# Fitting a nanobody to a bacterial methyltransferase domain

A leucine on a surface loop, just ahead of a β-strand, lay at the heart of this binding site. The target was a methyltransferase domain-containing protein from Gammaproteobacteria, and the binder was a nanobody. Nothing here was made or tested in a lab; all structures and binding effects are predictions.

Target sequence: MSSFSIAWLDLREGSDFAARDKTLVTQALNWLGQATDRVSPDRIIVDLGAGTGSTLRALSKLGANNIVWRLVDLDEKLLDEALRRHGKNCLIEDYQADLTIIEELPLTGAHIVSASALFDLASSTFIDALVARLDARKTAVYAALNYDGTTTWSPAHPLDEKVLTAFNQDQHRDKGFGPALGPDCTGYLQKALENNGYAVTIQPSPWQLAAKDHAMLTELINGIAAAVSEGYGLTAQALEDWKNFRIANVAEGNCTVGHWDLLALPR

Starting nanobody: EVQLVESGGGLVQAGESLRLSCAASGSTLKINLWGWYRQPPGKQREGVAAISRLDGTEYAESVKGRFAISKANAKNTVYLQMNSLRPEDTAVYYCKVNTYTGEYWGQGTQVTVSS

Residues are numbered sequentially along each chain, without an antibody numbering scheme.

That leucine, the target's L91, began against the nanobody's L33 in CDR1 and A50, S52 and E58 in CDR2. Along the adjoining target strand, binder residues N32 and N98 met E93, R53 formed a salt bridge with D94, and Y100 rested on Y95. Each candidate was built from the best design so far, the incumbent, and compared with it.

## T57P

T57P came out far behind in the prediction. The binder's T57, in CDR2, had only grazed the target's L91, yet with proline no reliable complex emerged. So little contact hardly explains the loss; proline may have distorted the CDR2 backbone.

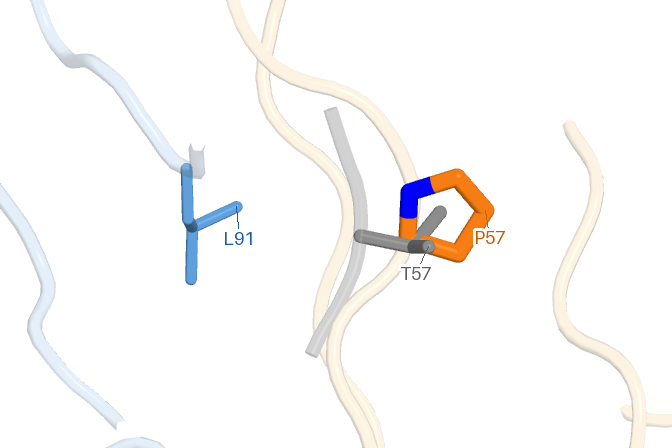
T57P laid onto the earlier pose near the target's L91, with the old side chain gray, the new one orange and target residues blue. Only one of the repeated predictions is pictured each time, with dashes for its possible hydrogen bonds; some don't hold up in repeat predictions, and the text doesn't count them.

## G56A

G56A was predicted to boost binding and became the incumbent. The CDR2 glycine had made a backbone-to-backbone hydrogen bond with the target's G87, whereas alanine nestled against K88, N89, C90 and L91. Elsewhere, the binder's Y100 gained a hydrogen bond to the target's D94 backbone, and A50 left L91. A snug fit along the loop apparently outweighed the lost contacts.

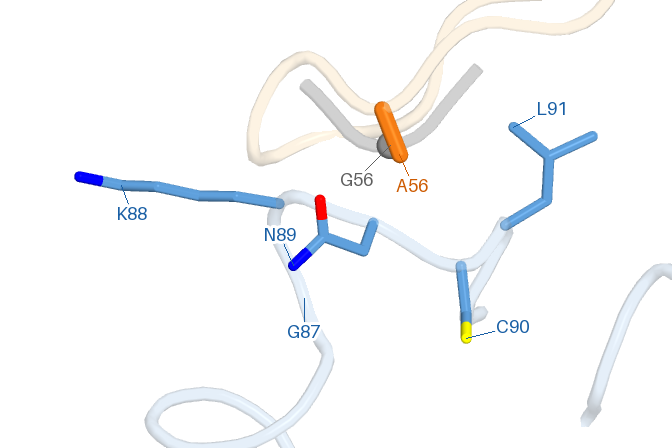
G56A beside target residues G87 through L91.

## Y100H

Y100H left predicted binding about level, so tyrosine stayed. Histidine at this CDR3 position still leaned on the target's Y95 but lacked the hydrogen bond to D94. The binder's K30 formed a salt bridge with D94 and L33 reached the target's V68, possibly compensating.

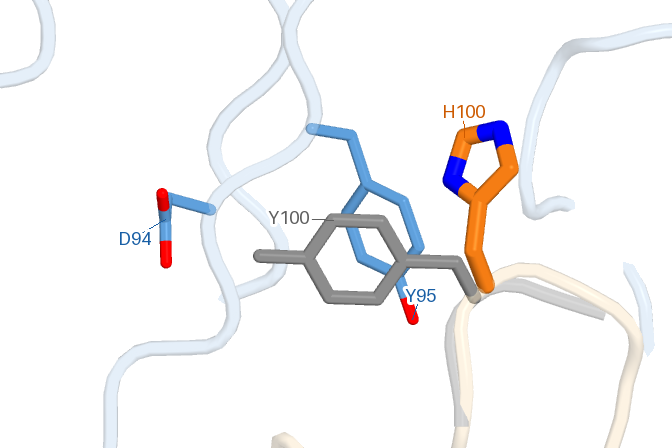
Y100H with the target's D94 and Y95.

## Y100T

Y100T also drew level in the prediction and was set aside. Threonine merely brushed the target's D94 and Y95, and the framework's Y37 lost its hydrogen bond to the target's D42. The same K30 and L33 contacts appeared again. An aromatic ring at binder position 100 seemed dispensable.

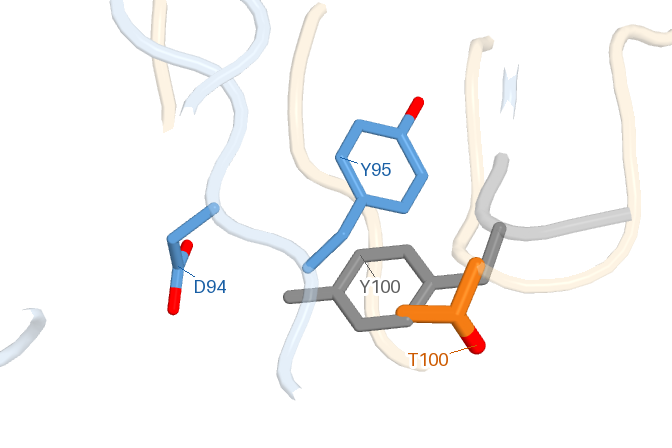
Y100T with the target's D94 and Y95.

## L33Y

L33Y was predicted to diminish binding sharply. The CDR1 leucine had sat against the target's L91 and E93, and with tyrosine the nanobody found no dependable placement. The larger, polar-tipped ring probably did not suit a space that leucine filled well.

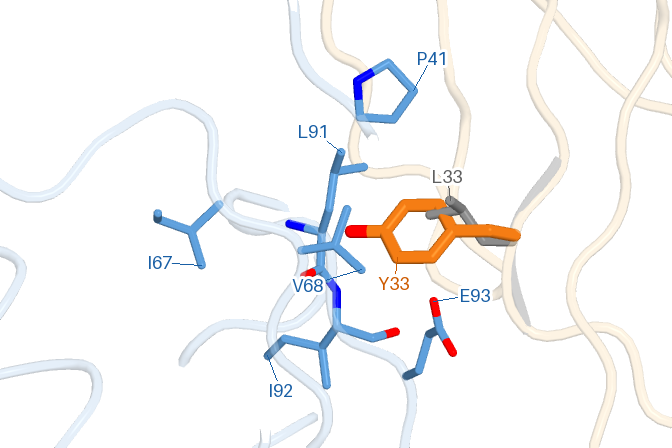
L33Y laid onto the earlier pose, among target residues including V68, L91 and E93.

## S52K + Y100W

S52K + Y100W fell far behind in the prediction, yielding no convincing complex. The binder's small S52 had touched the target's L91, while Y100 had contacted D94 and Y95. Both replacements added bulk, and lysine added charge, but this candidate could not separate their effects.

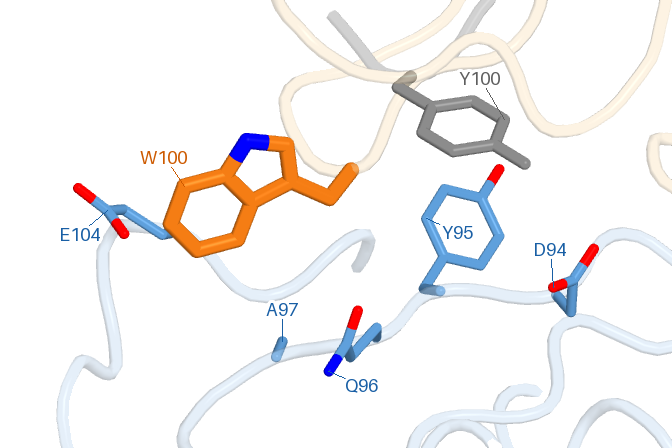
Y100W near target residues including D94, Y95 and Q96.

## S52R

For S52R, the prediction was a steep drop in binding, again without a trustworthy pose. Arginine put a long, charged side chain where serine had fitted against the target's hydrophobic L91. Crowding there could also account for the lysine pair's result, though tryptophan was never tried alone.

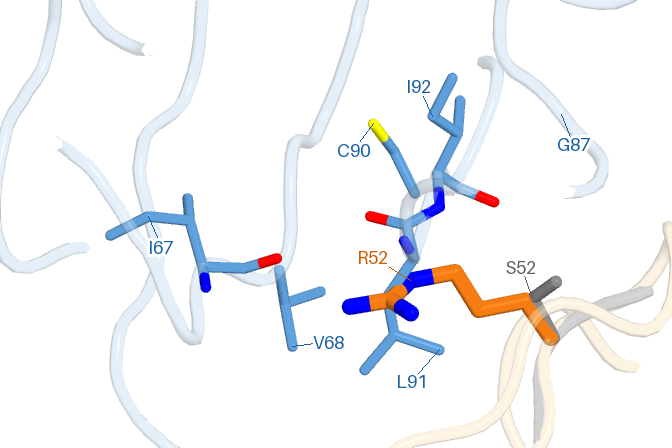
S52R laid onto the earlier pose, near target residues including C90, L91 and I92.

## N32L + N98T

N32L + N98T came out ahead in the prediction, and both replacements joined A56 in the incumbent. In CDR1, leucine gave up asparagine's hydrogen bond to the target's D94 backbone, stayed against E93 and reached Y95. In CDR3, threonine kept the hydrogen bond to E93 while also packing against it.

The binder's L33 additionally met the target's V68, and the binder's E103 formed a salt bridge with the target's R70. Better nonpolar coverage of the strand may have helped, but neither replacement can be credited alone.

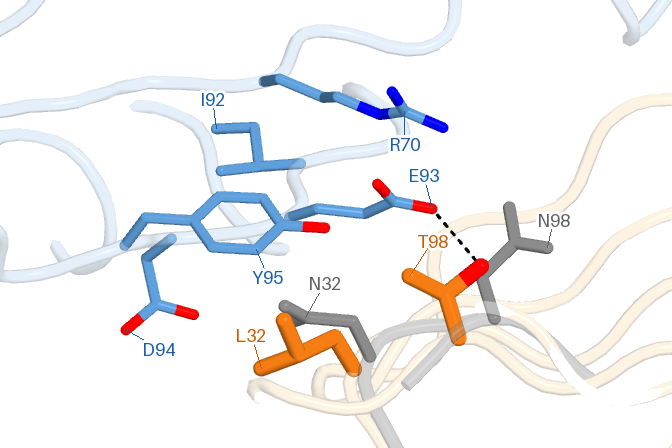
N32L + N98T near the target's R70 and I92 through Y95.

## L33K

L33K landed far behind in the prediction. Lysine formed a salt bridge with the target's E93 and still touched V68, but lost leucine's contact with L91. The binder's T98 no longer hydrogen-bonded to E93, and A50 slipped off the target's P41. Together with the tyrosine result, this suggested that position 33 needed a nonpolar side chain of leucine's size.

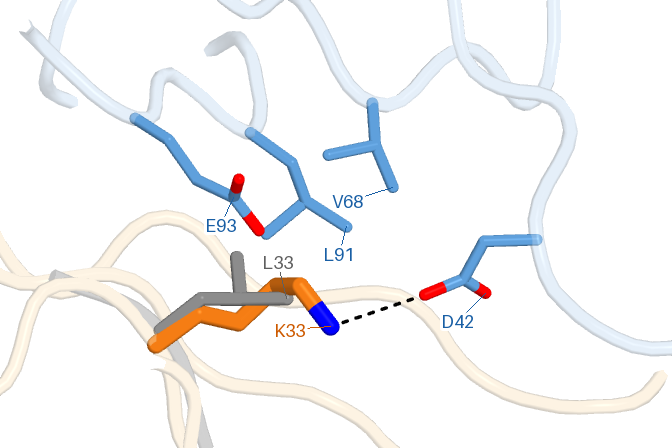
L33K among the target's D42, V68, L91 and E93.

## K30R

K30R made little predicted difference and was not kept. Neither lysine nor arginine at this CDR1 position held a lasting contact with the target, and the charge stayed the same.

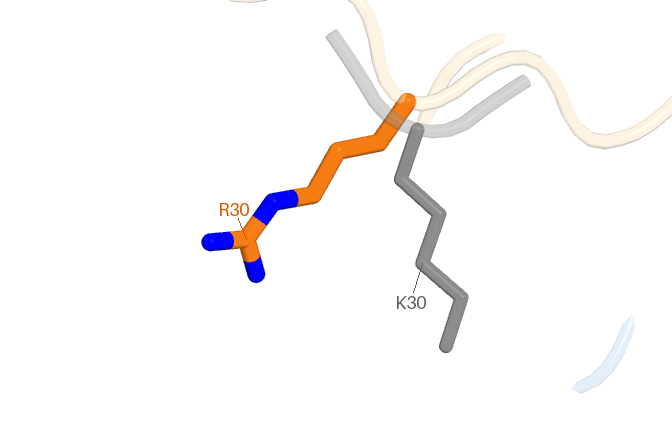
K30R, with no target residue close enough to draw.

## A56P

A56P was predicted to diminish binding severely. The binder's alanine had lined the target's K88 through L91, but proline gave no credible pose. Its ring restricts the backbone and removes the amide hydrogen, either of which might have spoiled a fit open to glycine and alanine.

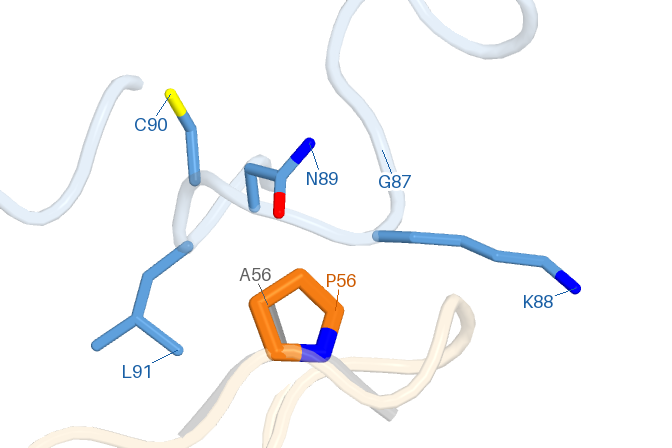
A56P laid onto the earlier pose, beside target residues G87 through L91.

## E58Q

With E58Q came a predicted boost in binding, making it the new incumbent. The CDR2 glutamate had been touching the target's L91. Glutamine kept that contact, lay against N66 and hydrogen-bonded to the backbone of I67. Its neutral amide can donate hydrogen bonds, unlike a charged carboxylate, which plausibly suited this stretch of backbone.

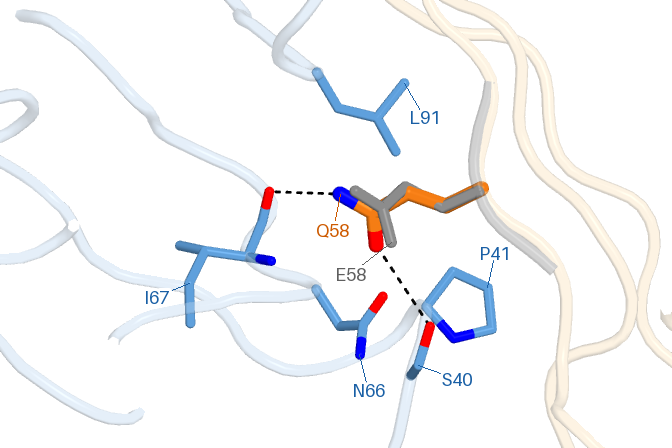
E58Q near target residues including N66, I67 and L91.

## S52A + T99I

S52A + T99I finished about even in the prediction, and neither was carried forward. Alanine touched the target's L91 as serine had, and isoleucine in CDR3, like threonine, only skimmed Y95. The binder's K30 gained a salt bridge with the target's D94, while A56 lost touch with L91. Small size seemed to matter more at position 52 than the hydroxyl did.

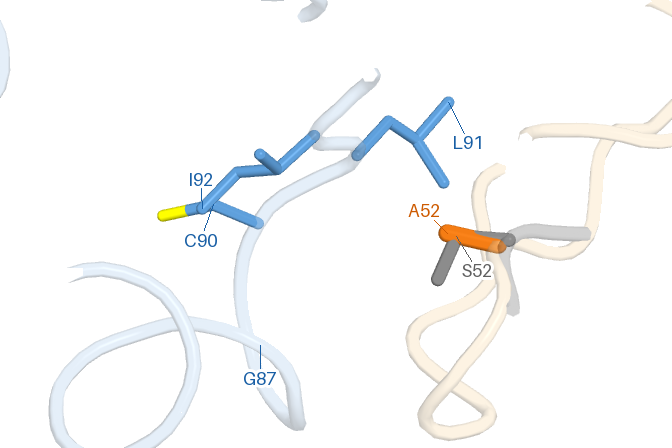
S52A near the target's G87, C90, L91 and I92.

## T28N

Predicted binding was essentially unchanged by T28N, so the incumbent stood. Neither polar side chain at this CDR1 position engaged the target consistently.

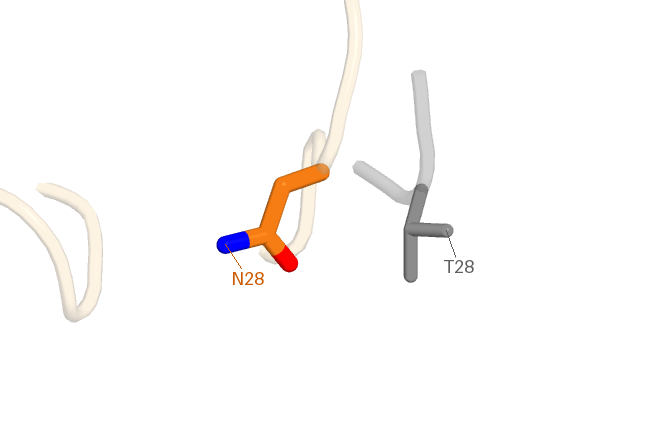
T28N, with no target residue close enough to draw.

## The final design

The best design carried N32L + G56A + E58Q + N98T. It came out far ahead of the start in the prediction, with a confidently modelled interface.

Final nanobody: EVQLVESGGGLVQAGESLRLSCAASGSTLKILLWGWYRQPPGKQREGVAAISRLDATQYAESVKGRFAISKANAKNTVYLQMNSLRPEDTAVYYCKVTTYTGEYWGQGTQVTVSS

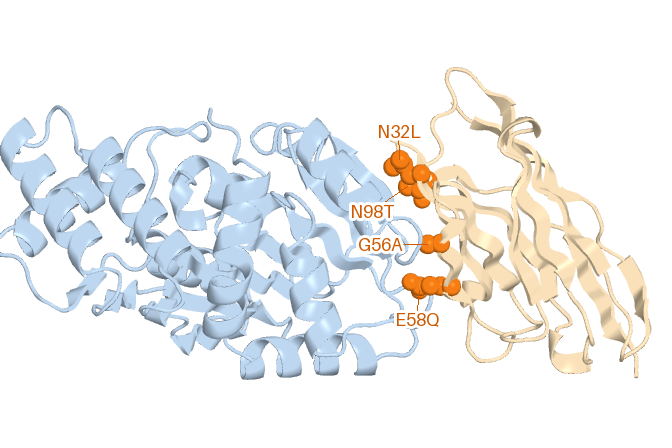
The final complex, with the target pale blue, the binder pale orange and the changed side chains as orange spheres.

## What this target wants

The predictions favored a close fit around the target's L91: leucine at binder position 33, a small residue at 52, alanine at 56, and glutamine at 58 reaching the target's I67 backbone. Along the target's E93 through Y95, they favored the pairing of a nonpolar L32 with a hydrogen-bonding T98.

The binder's Y37, R53 and L54 met the target's D42, D94 and L83, respectively, but were never varied. Binder positions 28, 30, 99 and 100 appeared more forgiving.

The replacements to avoid, by these predictions, were proline at binder positions 56 and 57, long charged side chains at 52, and tyrosine or lysine at 33, even when lysine offered a salt bridge.